# A nanobody against a bacterial SnoaL-like protein

The target is a bacterial SnoaL-like domain-containing protein, and the binder is a nanobody. Every structure and binding effect here is a computed estimate that would need checking at the bench.

Target sequence: MARATAENNGPLSRIVVRYADMMERLVAKAKENGFTAADWEPLAELVAVDEFKRVGCFREVMSWSEYTAFLTGWACSTAFASTLRRITEVPGLVYYEIEERHTREGQLTVVDTLSVFEFNKAGKLCKLNVYLQREL

Starting nanobody: EVQLVESGGGLVQPGGSLRLSCTTSTSLSRIYSIGWYRQAPGKQRELVASIRYDDRTNYADSMKGRFTISRDNARNTVFLEMNNLTTEDTAVYYCNAKMAPHSAVLTDYWGQGTQVTVSS

The predicted pose of the binder on its target:
Amino acid sequence: MARATAENNGPLSRIVVRYADMMERLVAKAKENGFTAADWEPLAELVAVDEFKRVGCFREVMSWSEYTAFLTGWACSTAFASTLRRITEVPGLVYYEIEERHTREGQLTVVDTLSVFEFNKAGKLCKLNVYLQREL
Amino acid sequence: EVQLVESGGGLVQPGGSLRLSCTTSTSLSRIYSIGWYRQAPGKQRELVASIRYDDRTNYADSMKGRFTISRDNARNTVFLEMNNLTTEDTAVYYCNAKMAPHSAVLTDYWGQGTQVTVSS
């Protein structure tokens, strides 16, 4: 399913689709000289930056500022694309299931993830939990 | 970007001991696994030991019992205690960290390496 054609979208799902599309565009732009943590500001407009927490696949916790600092280095060295498998919205939450394709130093890695986007009462992203589907 | 700084290498006599340190520019809680690889002249880089965020360790079979990996989260430092060294342990030792900066895909980061030389 293409993100732009996810037909069963609620309002929070549309925010998640905008976030994901913008992420991929900014990652592509990161190959240009002068890309810095400040270039993530268009994403920050969707985020409650002062209360934001991201919990990654091994329970590592980052604030927005910590997350964008790590994103900068990763985006400069990685080509990233994804395919939407399913998006599910309930009050205050979006479950976003994708296939991720990462290319770094000529090596392609493909994984499936579930991202749970949580929104505050103002409709801003305040928590992002990432779960990995992987072999044991 | 994560920076990894190794120290503790040097010259040691056979049967001796060394302690290698790797200090990171970020909290160890943000690193999936961190550890040591080594490369002798003319050989491929090989795992020595690694430690995961949950304290699970992994040792190459030939290092088990002689080498011990540990970490100090407060100092952002991982240690390799190397005992009963032989000339076959002579190599450049590299710190390696695996992280998932955006998604669940692990990305490798490497230090500059530190030389360990075991000779009489």

Residues are numbered sequentially along each chain, not by an antibody scheme. Both chains have a His102, so watch which is meant.

The starting design makes most of its contacts through its third binding loop, CDR3. The binder's His102 sits among the target's Met23, Leu71, Trp74 and Phe80 and hydrogen bonds to Tyr67. The next residues, Ser103, Ala104 and Val105, lie against the target's strands. The binder's Val2, Thr26, Arg30, Met99 and Pro101 gather around Phe70 on a target helix, and Arg30 also forms a salt bridge with the target's Glu66. The binder's Tyr32 and Tyr53 rest on Phe58 in a target loop.

Each mutant is made from, and compared with, the best design so far, called the reference. At first this is the starting design.

1. The mutant with leucine in place of Val105 shows much poorer predicted binding. In the reference, this CDR3 valine rests on the target's His102, Thr109 and Val111, all on strands. The mutant cannot be placed on the target with confidence, so its new contacts are unknown. Leucine is just as hydrophobic but is longer and branches farther from the backbone, which suggests that this patch is particular about shape.

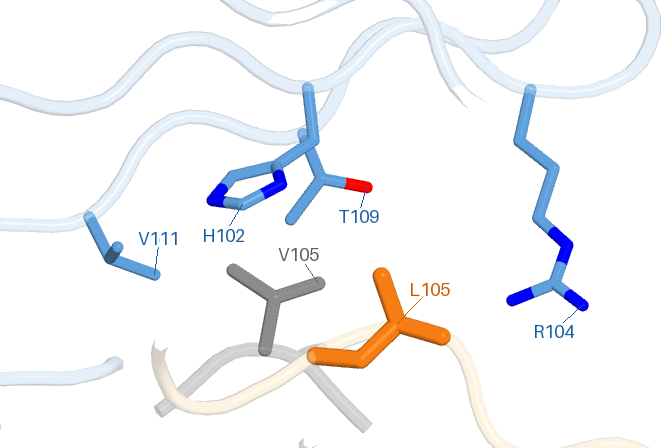
Leucine in place of binder Val105 near target His102, Thr109 and Val111, with the old side chain gray, the new one orange and the target's residues blue. Each close-up shows one of several predicted models, with close polar atoms joined by dashes; the text goes by what most predictions agree on, which may be fewer bonds.

2. The mutant with aspartate in place of Ser103 is predicted to bind far less avidly than the reference. The serine, in CDR3, hydrogen bonds to the target's Glu100 and His102. No reliable pose emerges for the mutant. One plausible reason is that aspartate brings extra bulk and a negative charge close to Glu100, itself an acid.

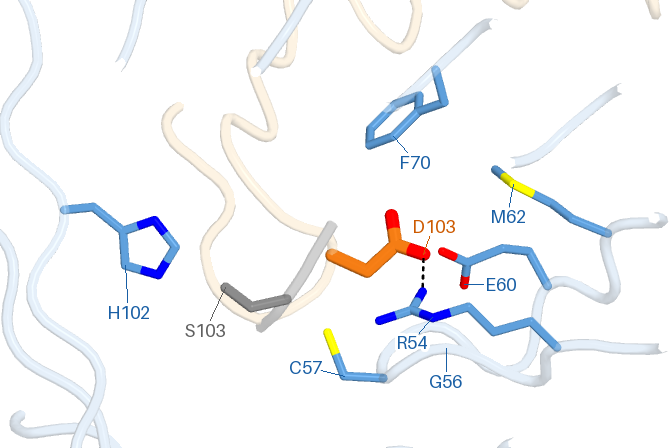
Aspartate in place of binder Ser103, with target residues including Arg54, Cys57, Glu60 and His102.

3. For tyrosine in place of Pro101, the prediction is that binding is down. This CDR3 proline lies against the target's Phe70 and Trp74. Another aromatic ring might seem a natural partner for them, but the mutant's position is left uncertain. Proline offers a compact nonpolar surface and restricts the backbone, and the swap may cost the loop both its fit and its shape.

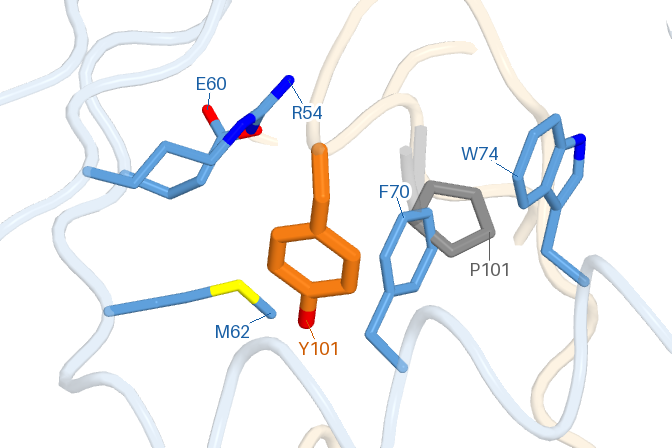
Tyrosine in place of binder Pro101, with target residues including Met62, Phe70 and Trp74.

4. With valine in place of Ile31, predicted binding weakens. This CDR1 isoleucine only grazes the target's Phe58, and the mutant has no dependable pose. So faint a contact does not explain the loss from trimming a single carbon. Isoleucine may instead help support the binder's own loop.

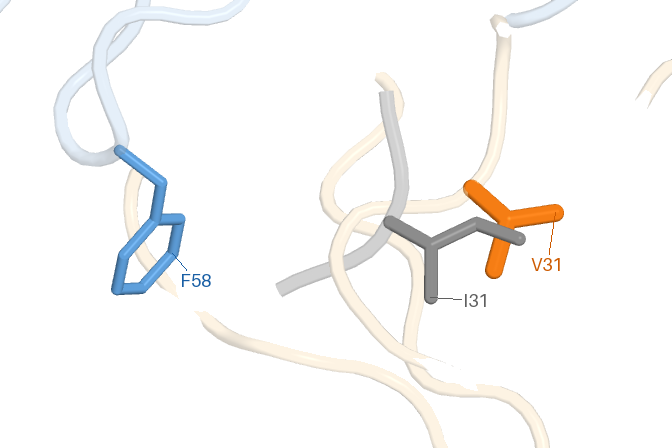
Valine in place of binder Ile31, with target Phe58.

5. In this model, lysine in place of Ala104 appears to leave the binder worse at binding the target. The alanine's methyl group, in CDR3, nestles against the target's Cys57 and Leu132. Where the mutant sits is unclear, but a long, charged side chain is probably a poor match for a small nonpolar space.

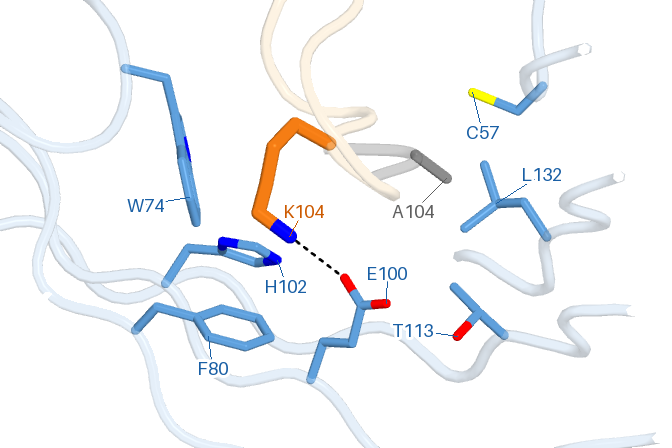
Lysine in place of binder Ala104, with target residues including Cys57, Glu100 and Leu132.

6. The mutant with methionine in place of Ile31 shows poorer computed binding. Again the original residue has only a glancing contact with the target's Phe58, and again no trustworthy pose replaces it. Both a shorter side chain and a longer, more flexible one fall short here. That hints at a need for isoleucine's particular shape, though the contacts cannot say why.

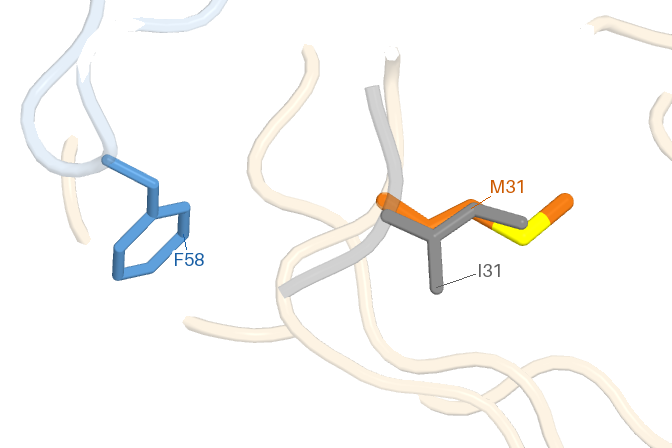
Methionine in place of binder Ile31, with target Phe58.

7. The mutant with threonine in place of Val105 is expected to bind far less avidly than the reference. Threonine has nearly the shape of valine, with a hydroxyl replacing one methyl, yet the model cannot settle on a pose for it. Burying that hydroxyl against the target's His102, Thr109 and Val111 may cost it water without supplying a good partner. Taken with the leucine mutant, this suggests that the position needs both valine's shape and its nonpolar surface.

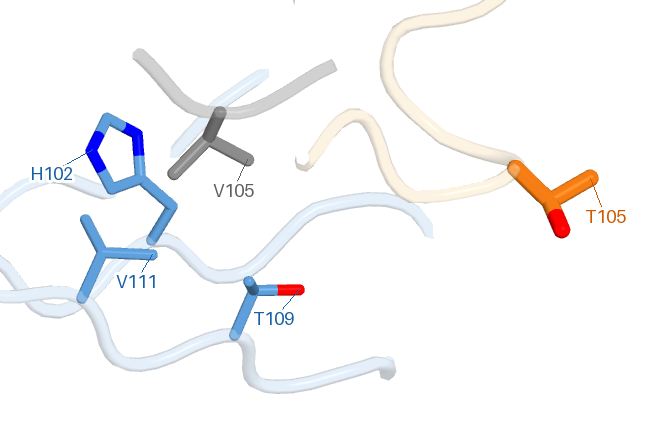
Threonine in place of binder Val105, laid onto the reference pose, with target His102, Thr109 and Val111.

8. For asparagine in place of Ser29, the prediction is that binding is up. Both side chains, in CDR1, merely brush the target's Phe58 and Glu60. The contacts that change are in CDR3. The backbone hydrogen bond to the target's Arg54 passes from the binder's His102 to Ser103, and Ser103 loses its bond to the target's His102. The effect may be an indirect settling of the loops, since the local contacts do not account for it. This mutant becomes the reference.

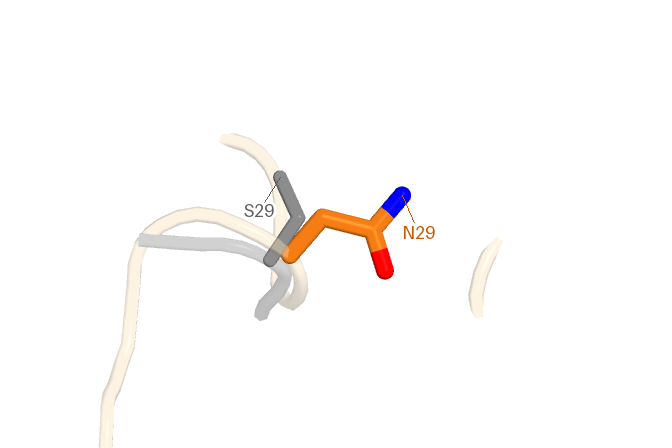
Asparagine in place of binder Ser29, with no target residue close enough to be drawn.

9. With leucine in place of Asp108, predicted binding weakens sharply. This CDR3 aspartate makes only slight contact with the target's Arg104, and the mutant cannot be positioned reliably. Opposite charges attract even without close contact, so the swap may remove a helpful pull. It could also disturb the base of the loop; the contacts do not distinguish these explanations.

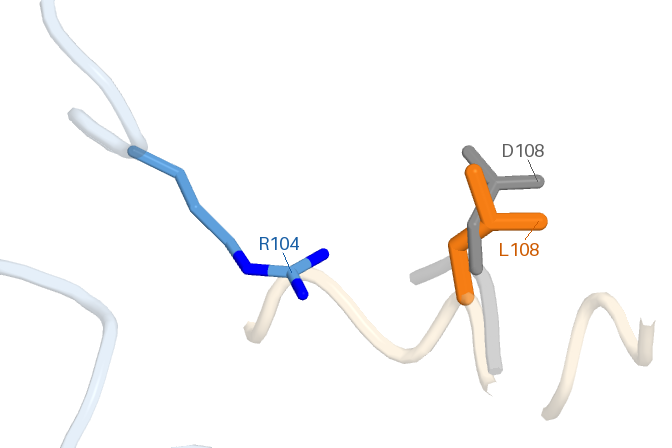
Leucine in place of binder Asp108, laid onto the reference pose, with target Arg104.

10. In this model, glycine in place of Ser103 appears to leave the binder better at binding the target. The serine's hydrogen bond to the target's Glu100 goes, while the backbone bond to Arg54 stays. The backbone of the binder's Ala104 now bonds to Glu100 instead. With no side chain, glycine probably lets the loop fit more closely against the strands, and a shortage of room would also fit the aspartate result. This mutant, carrying Asn29 and Gly103, becomes the reference.

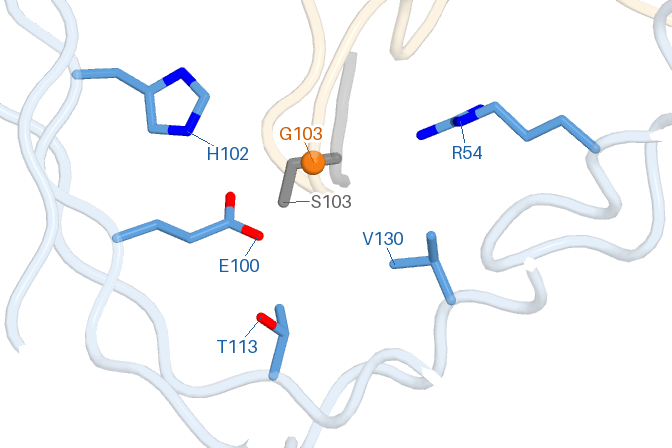
Glycine in place of binder Ser103, with target residues including Arg54, Glu100 and His102.

11. The mutant with phenylalanine in place of the binder's His102 shows much poorer predicted binding. The histidine fills a pocket lined by the target's Met23, Leu71, Trp74 and Phe80, and hydrogen bonds to Tyr67. Phenylalanine might seem suited to such oily surroundings, but it yields no convincing pose. Its ring is somewhat larger and has no nitrogen to bond with Tyr67, and either difference could matter.

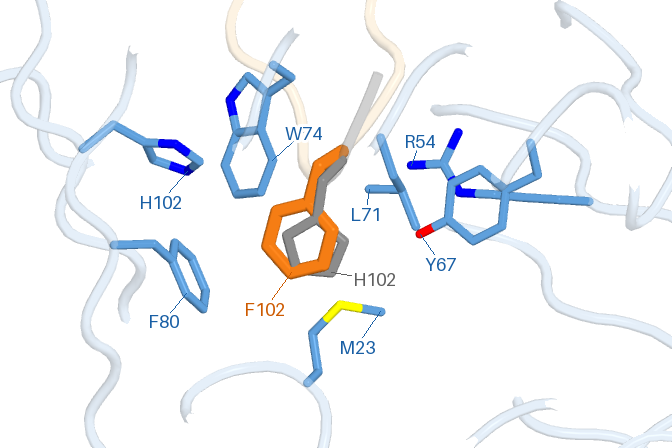
Phenylalanine in place of binder His102, with target residues including Met23, Tyr67, Leu71, Trp74 and Phe80.

12. The mutant with methionine in place of Tyr53 is predicted to bind less avidly than the reference. The tyrosine, in CDR2, rests on the target's Phe58. Methionine keeps that contact and reaches Glu60 too, and the binder's Leu106 now also leans on Phe58. More contacts need not mean a better interface: a rigid aromatic ring may simply suit Phe58 better than a flexible chain does.

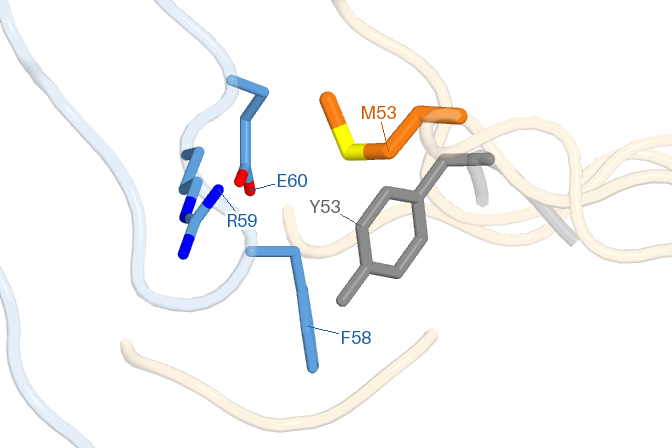
Methionine in place of binder Tyr53, with target Phe58, Arg59 and Glu60.

13. For isoleucine in place of Tyr109, the prediction is that binding is sharply down. This CDR3 tyrosine only skims the target's Trp74, whereas isoleucine lies against Arg104 and the whole binder shifts. The binder's Thr26 leaves Phe70, Arg30 loses its salt bridge with Glu66, and Tyr32 moves from Phe58 to Glu60. Its Tyr53 gains a hydrogen bond to the backbone of the target's Val61, but its Glu1 ends up near the like-charged Glu105 of the target. Tyr109 therefore seems to help set the binder's orientation while contributing little contact itself.

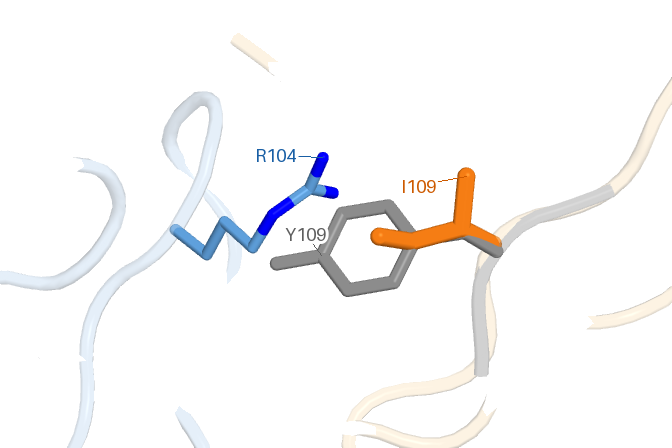
Isoleucine in place of binder Tyr109, with the old binder laid onto the new pose and target Arg104 drawn.

14. With phenylalanine in place of Arg30, predicted binding improves. In the reference, this CDR1 arginine forms a salt bridge with the target's Glu66 and a hydrogen bond to the backbone of Val61. Phenylalanine gives these up and settles against the target's Met62, Glu66 and Phe70. A salt bridge competes with water and often earns less than it seems to, so covering this largely nonpolar patch with a ring is plausibly the better trade. The mutant becomes the reference, retaining Asn29 and Gly103.

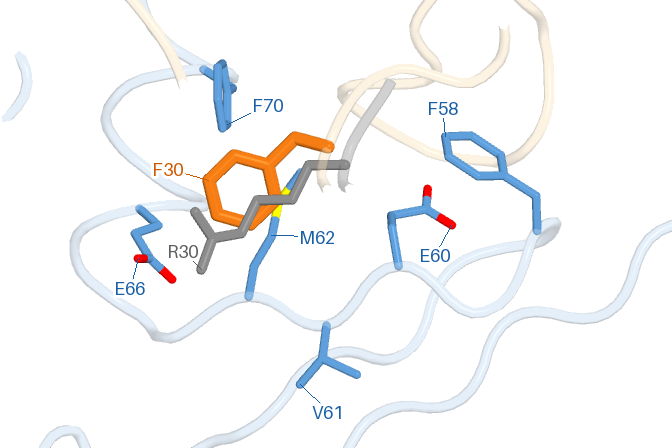
Phenylalanine in place of binder Arg30, with target residues including Val61, Met62, Glu66 and Phe70.

15. In this model, leucine in place of the binder's His102 appears to leave the binder far worse at binding the target. Leucine touches the same Met23, Leu71, Trp74 and Phe80 in the target's pocket, but the hydrogen bond to Tyr67 is gone. A new backbone bond from the binder's Asp108 to the target's Arg104 does not make up for the swap. Neither leucine nor phenylalanine can bond to Tyr67, which points to that interaction as important, although histidine's small, flat shape may count too.

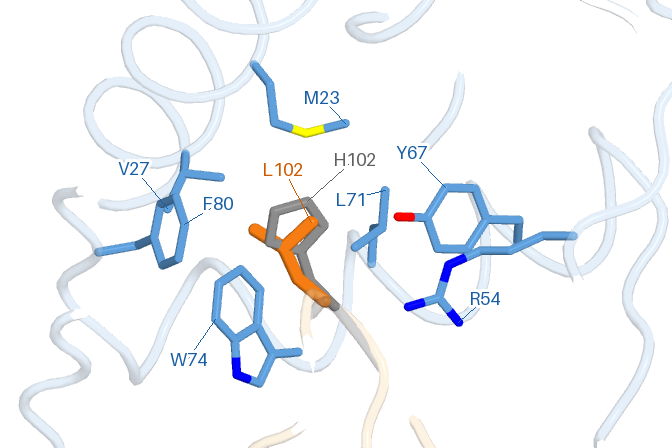
Leucine in place of binder His102, with target residues including Met23, Tyr67, Leu71, Trp74 and Phe80.

16. The mutant with arginine in place of Leu106 shows much poorer computed binding. This CDR3 leucine has only marginal contact with the target's Phe58, and the mutant's placement is too uncertain to interpret. The contacts do not explain so large a loss. Perhaps leucine helps hold the loop in shape in a way that a long, charged residue cannot.

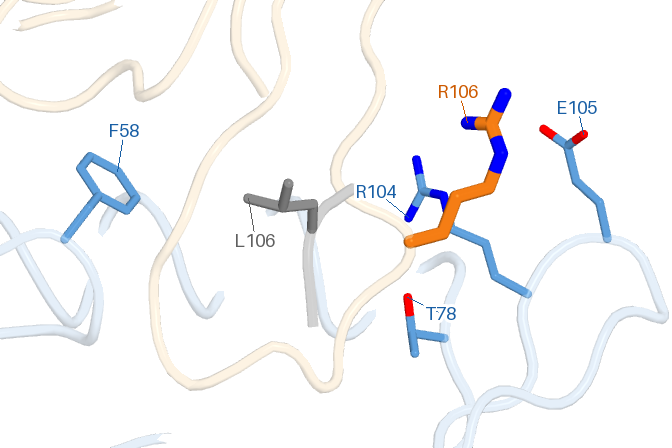
Arginine in place of binder Leu106, laid onto the reference pose, with target Phe58, Thr78, Arg104 and Glu105.

The best design overall is mutant 14, with asparagine in place of Ser29, phenylalanine in place of Arg30 and glycine in place of Ser103. It is predicted to bind far better than the starting design, and its interface is modelled with confidence.

Final nanobody: EVQLVESGGGLVQPGGSLRLSCTTSTSLNFIYSIGWYRQAPGKQRELVASIRYDDRTNYADSMKGRFTISRDNARNTVFLEMNNLTTEDTAVYYCNAKMAPHGAVLTDYWGQGTQVTVSS

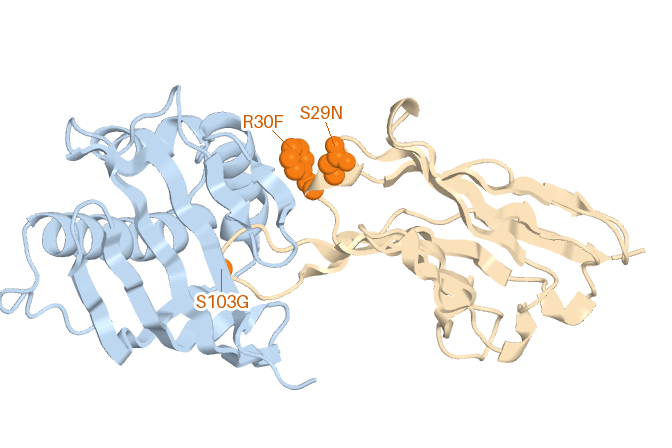
The whole final complex, with the target pale blue, the binder pale orange and the side chains that differ from the start as orange spheres.

What does this target want from a binder? The predictions favor a closely fitted CDR3. At binder position 102 they favor histidine, which both fills the pocket by the target's Trp74 and hydrogen bonds to Tyr67. Around it they favor compact residues: proline at 101 against the target's Phe70 and Trp74, glycine at 103 so that the backbone can meet Arg54 and Glu100, alanine at 104 against Cys57 and Leu132, and valine at 105 on the strands.

Outside that loop, the predictions favor aromatic rings, with phenylalanine at binder position 30 over the target's Met62 and Phe70, and tyrosine at 53 on Phe58. Asparagine is preferred to serine at 29, for reasons that remain unclear. The predictions argue against added bulk or charge at 101, 103 and 104, a purely nonpolar residue at 102, and a longer or polar one at 105. They also favor keeping the binder's Ile31, Leu106, Asp108 and Tyr109: these hardly touch the target, yet every swap tried there lowers predicted binding.